Interviewer: A loop histidine on the target, a flavin reductase from Micromonosporaceae, sits among the side chains of our nanobody binder.

The target is: MNALPSPGPAHVPSRPSWACAGCGAPWPCPAARTNLTGQYAERTVDLAVYLCMQLHDATGDLLRHHPDDLPGPAEFHARFVGWVRHRRQR

The starting binder is: QVQLVQSGGGLVQAGGSLRLSCAASVRDFSDYFLGWYRQAPGKQRELVADISRGGSTYYADSGKGRFTISRDNAKNTVYLQMNRLKPEDTAVYYCHAEILTDVDKHAWGQGTQVTVSS

This is the structural model for those sequences.
Amino acid sequence: MNALPSPGPAHVPSRPSWACAGCGAPWPCPAARTNLTGQYAERTVDLAVYLCMQLHDATGDLLRHHPDDLPGPAEFHARFVGWVRHRRQR
Amino acid sequence: QVQLVQSGGGLVQAGGSLRLSCAASVRDFSDYFLGWYRQAPGKQRELVADISRGGSTYYADSGKGRFTISRDNAKNTVYLQMNRLKPEDTAVYYCHAEILTDVDKHAWGQGTQVTVSS
Repeated sequence: MNALPSPGPAHVPSRPSWACAGCGAPWPCPAARTNLTGQYAERTVDLAVYLCMQLHDATGDLLRHHPDDLPGPAEFHARFVGWVRHRRQR
Repeated sequence: QVQLVQSGGGLVQAGGSLRLSCAASVRDFSDYFLGWYRQAPGKQRELVADISRGGSTYYADSGKGRFTISRDNAKNTVYLQMNRLKPEDTAVYYCHAEILTDVDKHAWGQGTQVTVSS
């Protein structure tokens, strides 16, 4: 893994693979999840909407690459959106 | 848990050929999507080729027609055959494996240098 130093966050998706540009793990990687959670704070619906838009783009990239070999849609959805906490802390 | 060990690579004159190999230490290899990436100094890592669970292949334009990705599920190994190599192909090449729906099941190989002299 040989990412060059750059200003700002490096944990963004690389297309069309959707590997994290900074660490190479599947995006959203643990660092990306931490950063997005902090960035959106209590606005978890807004975060979920953003991640659904990323899922849409990732699905489109996968369809162009391997139209005959798609992953299970529920599990792919879980990768992008399933980690978002919807529960309010009380 | 997923470990990828690369072999092959080296120095070759333009027009030559190399075969890269990448062996995985997993029991569910056939469930993995596999790929080869490369990174030249000062450039971003870029996809070269990938191969699906069922064996369908994709090639980036830079290597299309010259490079062939294949997998041998019995040997838990993915290959990249590179023919008619050009100096522009000089880079560190990395194999990659993932189960798209399980972010914990992914890995990159250690990288192997390919140097193509003019």

How should we read what follows?

Designer: Every structure and binding outcome here is computed, and none is measured. Numbering runs sequentially along each chain, making that histidine His66. Edits are always in the binder, and the residues it touches are the target's.

Interviewer: In CDR3, His106 rests against the target's Ala25 and Pro26. What does H106Y do?

Designer: The calculation strongly favors it, and it becomes the baseline. Tyr106 keeps the same partners, though binder Thr101 loses its hydrogen bond to Glu75. The larger ring probably covers this nonpolar loop better.

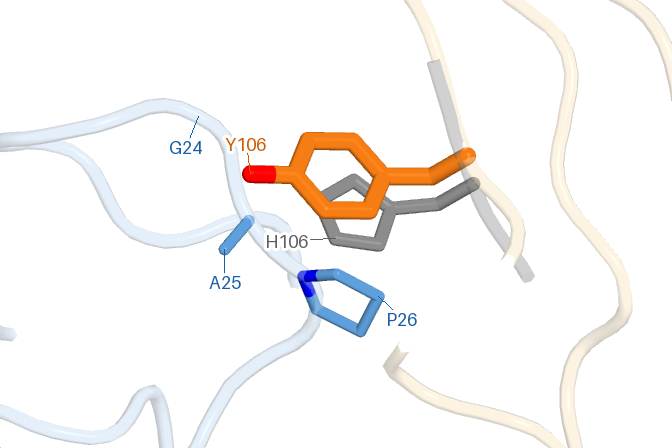
H106Y beside Gly24, Ala25 and Pro26, with the old side chain gray, the new one orange and target residues blue. Only one of the repeated predictions is pictured each time, with dashes for its possible hydrogen bonds; the description keeps to bonds found in a majority of the models.

Interviewer: Ser56 in CDR2 hydrogen-bonds to His66 through both backbone and side chain. How about S56T?

Designer: That mutant is disfavored. Thr56 bonds to Asp68 instead, suggesting that its added methyl disturbs the fit against His66.

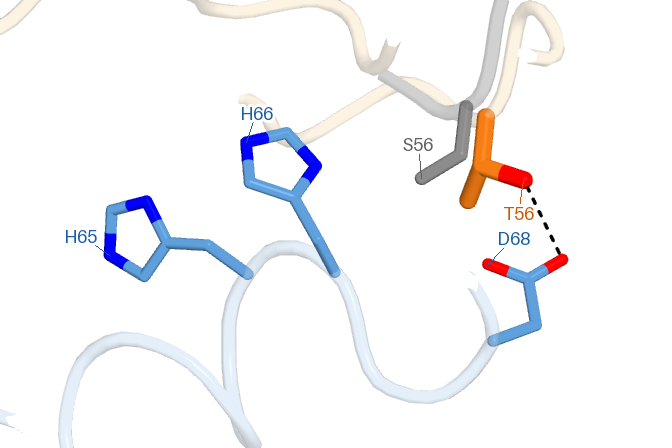
S56T with target His65, His66 and Asp68.

Interviewer: Leu100 in CDR3 lies against Leu62 and Pro71, its backbone bonded to Arg79. And L100R?

Designer: It is heavily disfavored. Arg100 keeps Leu62 and the backbone bond but loses Pro71, while binder Arg53 loses its bond to Leu70. A charge probably suits this hydrophobic patch poorly, especially near Arg79.

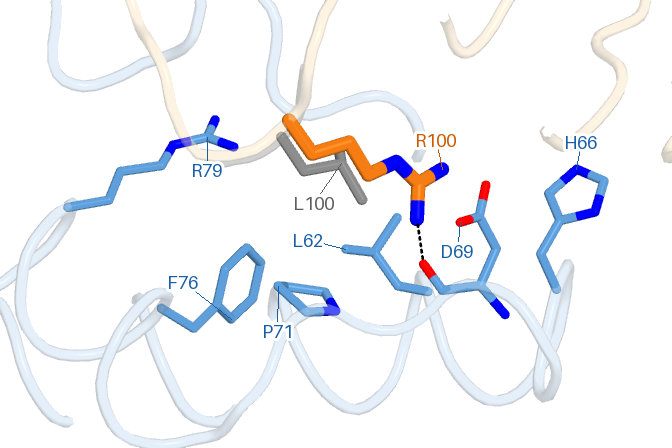
L100R with target Leu62, Pro71 and Arg79.

Interviewer: V103A shortens a CDR3 valine that touches Pro26 and Arg79. What happens?

Designer: The calculation disfavors it by a wide margin. Ala103 only grazes Ala25, Pro26 and Arg33. Binder Tyr106 gains contact with Gly24, but that apparently cannot replace the valine's bulk.

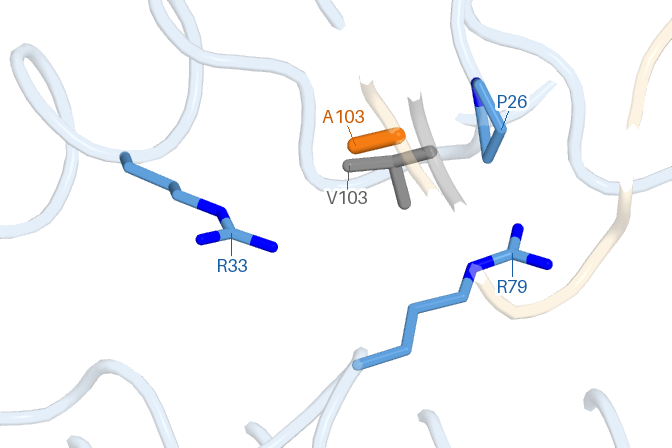
V103A with target Pro26, Arg33 and Arg79.

Interviewer: What about L100Q, a neutral amide where leucine meets Leu62 and Pro71?

Designer: It is disfavored. The backbone bond to Arg79 survives, but the packing disappears, likely because glutamine is too polar for these neighbors.

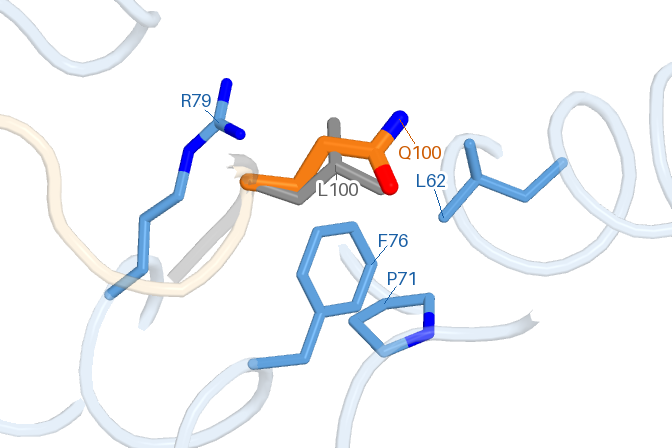
L100Q with target Leu62, Pro71 and Arg79.

Interviewer: Glu98 in CDR3 only brushes Ser17, Pro26 and Arg79. How does E98Y fare?

Designer: The calculation disfavors it. Tyr98 settles against Pro26, and binder His96 and Leu100 gain contacts, but binder Tyr37, Arg53 and Val103 lose some. Accommodating the ring may cost more than it returns.

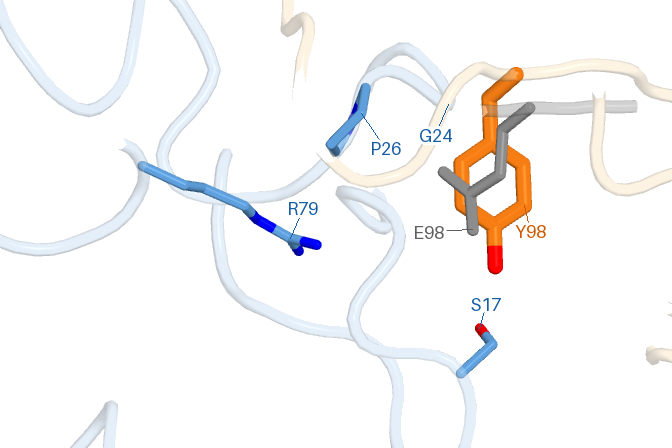
E98Y with target Ser17, Pro26 and Arg79.

Interviewer: Arg53 in CDR2 meets Asp69 through packing, a salt bridge and a backbone bond, and also bonds to Leu70's backbone. What of R53N?

Designer: It is favored and joins H106Y in the baseline. Asn53 hardly reaches Asp69. Binder Ser56 gains packing against His66, while binder Asp50 and Gly54 lose bonds to His65 and Asp69, respectively. The contacts don't readily explain the improvement.

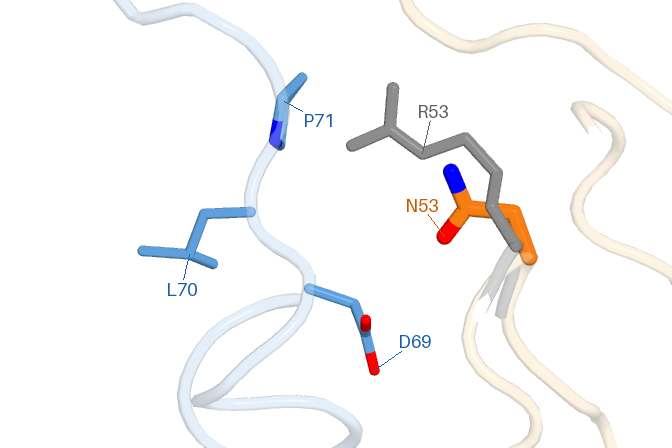
R53N with target Asp69, Leu70 and Pro71.

Interviewer: With Asn53 just skimming Asp69, what does N53T bring?

Designer: A disfavored mutant, even though Thr53 and the backbone of binder Gly54 both bond to Asp69. Perhaps those bonds don't repay the cost of displacing water from the carboxylate.

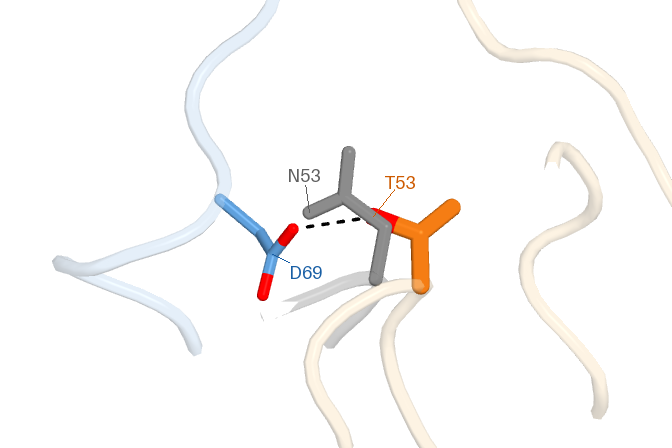
N53T with target Asp69.

Interviewer: Ser56 now leans on His66 as well as bonding to it. How is S56T on this baseline?

Designer: Again the calculation disfavors it. Thr56 keeps the backbone bond to His66, but its side chain bonds to Asp69, and the binder shifts, trading contacts elsewhere. Both attempts suggest that serine's unbranched side chain fits His66 better.

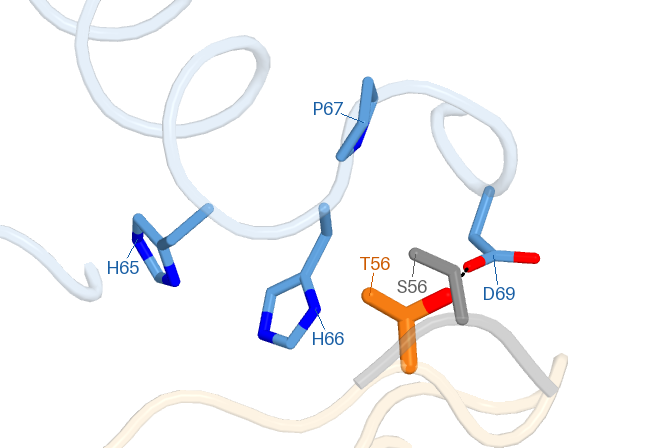
S56T with target His65, His66 and Asp69.

Interviewer: L100M puts methionine where leucine contacts Leu62 and Pro71. What is the result?

Designer: It is disfavored. Met100 keeps those partners and the Arg79 bond, and adds Leu70 and Phe76, so lost contacts aren't the explanation. Its flexible chain may be costlier to hold still.

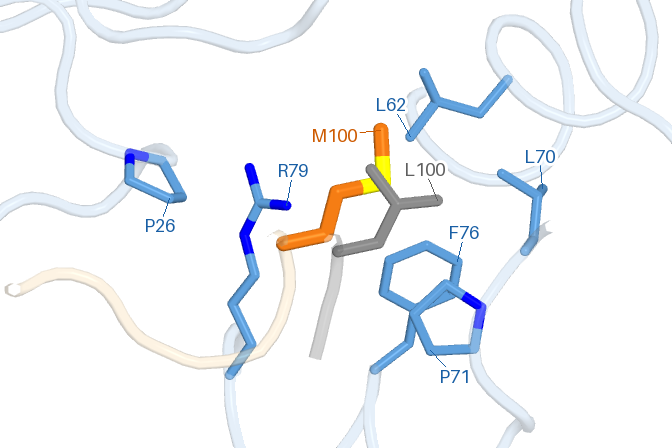
L100M with target Leu62, Leu70, Pro71 and Phe76.

Interviewer: Gly54 in CDR2 has only slight contact with Asp69. What about G54I?

Designer: That is strongly disfavored. Ile54 presses against Asp68 and Asp69, and among other rearrangements, binder Leu100 loses Leu62. A bulky hydrophobic group probably sits badly beside these acids.

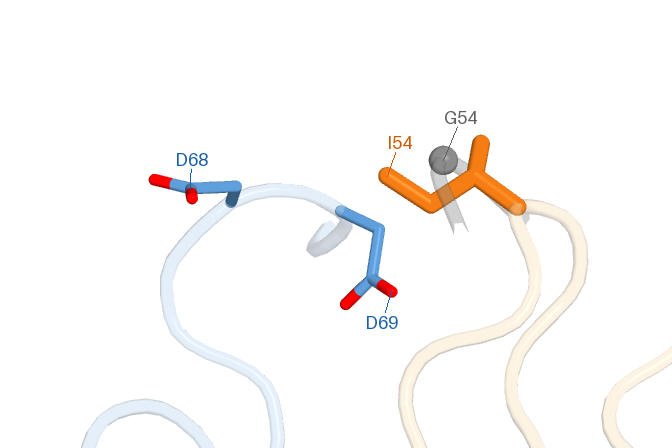
G54I with target Asp68 and Asp69.

Interviewer: And G54S, at the same glycine near Asp69?

Designer: The calculation is essentially indifferent, so glycine stays. Ser54 hydrogen-bonds to Asp69; a small polar group seems tolerated without adding much.

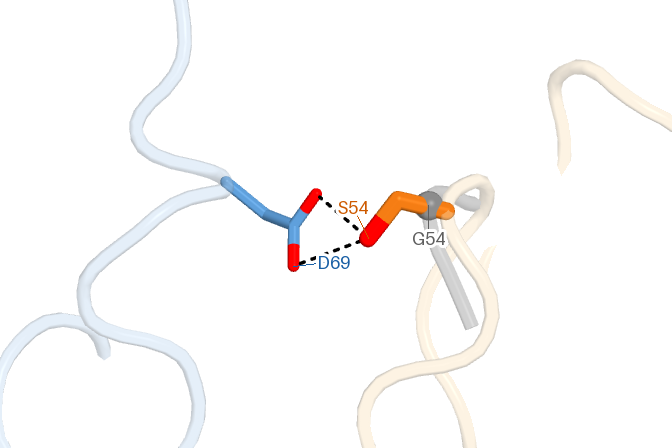
G54S with target Asp69.

Interviewer: How does L100P go, replacing the leucine against Leu62 and Pro71?

Designer: It is sharply disfavored. Pro100 retains Pro71 and the Arg79 bond but loses Leu62. Other contacts reshuffle, with binder Trp108 losing its bond to Gly24. Proline probably lacks the reach and may strain the loop.

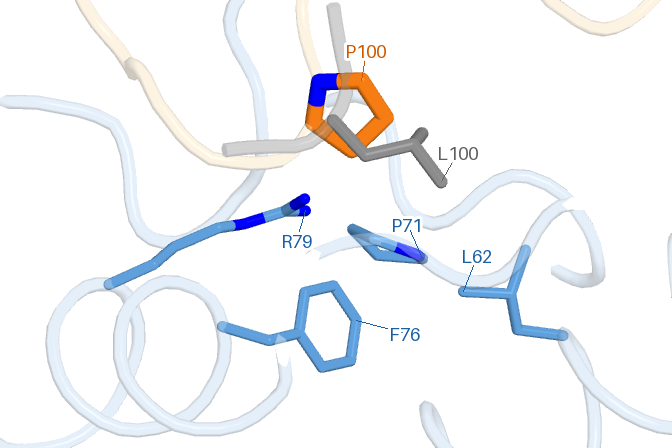
L100P with target Leu62, Pro71 and Arg79.

Interviewer: Thr57 in CDR2 lightly touches His65 and His66. What does T57S change?

Designer: It comes out about level, and the baseline stands. Ser57 grazes His66, and binder Ser56 loses its packing there. The methyl at this peripheral position seems to matter little.

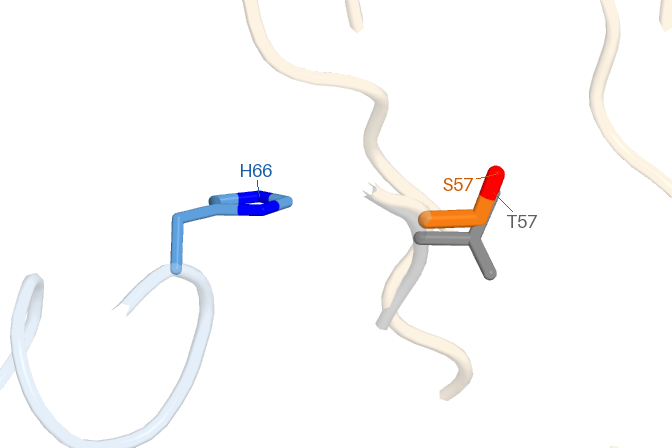
T57S with target His66.

Interviewer: Thr101 in CDR3 sits against Pro71 and Glu75. And T101H?

Designer: The calculation strongly disfavors it. His101 has the same partners, so the contacts leave this unexplained, though a ring may fit less well than compact threonine.

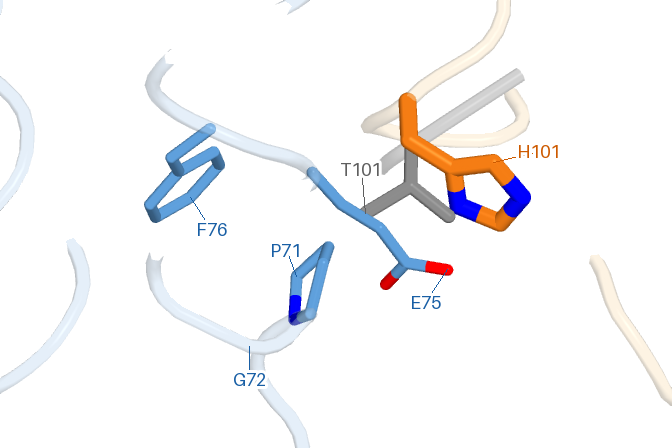
T101H with target Pro71, Glu75 and Phe76.

Interviewer: Asp50 in CDR2 rests on His66 and hydrogen-bonds to it. What happens with D50N?

Designer: It is favored and enters the baseline. Asn50 keeps the bond without the packing. New hydrogen bonds link binder Tyr37 to Ser17, Gly54 to Asp69, and Ser56 to His65's backbone, while some packing elsewhere is lost. A neutral amide may be easier to bury than a carboxylate.

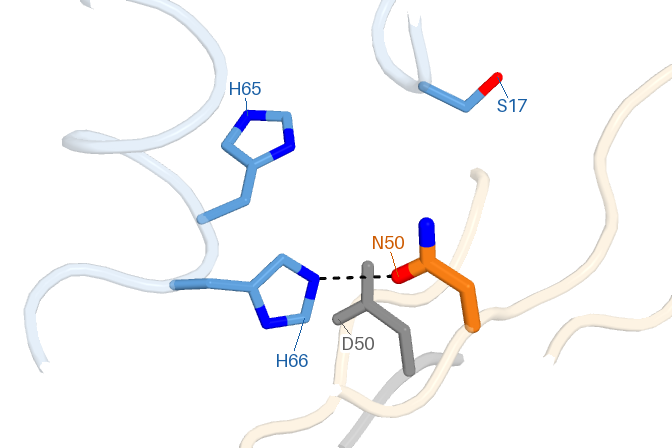
D50N with target Ser17, His65 and His66.

Interviewer: Which design comes out best overall?

Designer: H106Y+R53N+D50N, which the calculation strongly favors over the start, with a confidently predicted interface.

Its sequence is: QVQLVQSGGGLVQAGGSLRLSCAASVRDFSDYFLGWYRQAPGKQRELVANISNGGSTYYADSGKGRFTISRDNAKNTVYLQMNRLKPEDTAVYYCHAEILTDVDKYAWGQGTQVTVSS

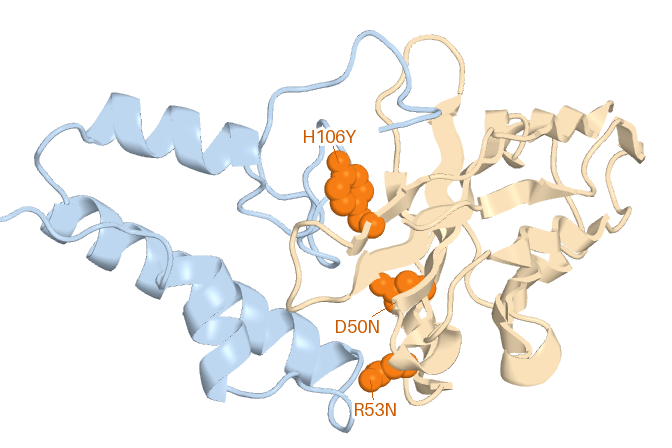
The whole final complex, with the target pale blue, the binder pale orange and the H106Y+R53N+D50N side chains as orange spheres.

Interviewer: So what does this target want from a binder?

Designer: The predictions favor closely fitted packing from CDR3. That means tyrosine at 106 over the target's Gly24 to Pro26, valine at 103 against Pro26, leucine at 100 across Leu62 and Pro71, and compact threonine at 101 beside Pro71 and Glu75.

Around the target's His66 and Asp69, they favor modestly sized, neutral residues in CDR2: asparagine at 50 and 53, serine at 56, and glycine or serine at 54. Binder Phe33 and Ser52 also contact His66, though no mutant tests them.

They argue against replacing Leu100 with a charged, polar, more flexible or cyclic residue, shrinking Val103, putting threonine at 53 or 56, or adding large side chains at 54, 98 or 101. Extra contacts alone are a poor guide to predicted binding here.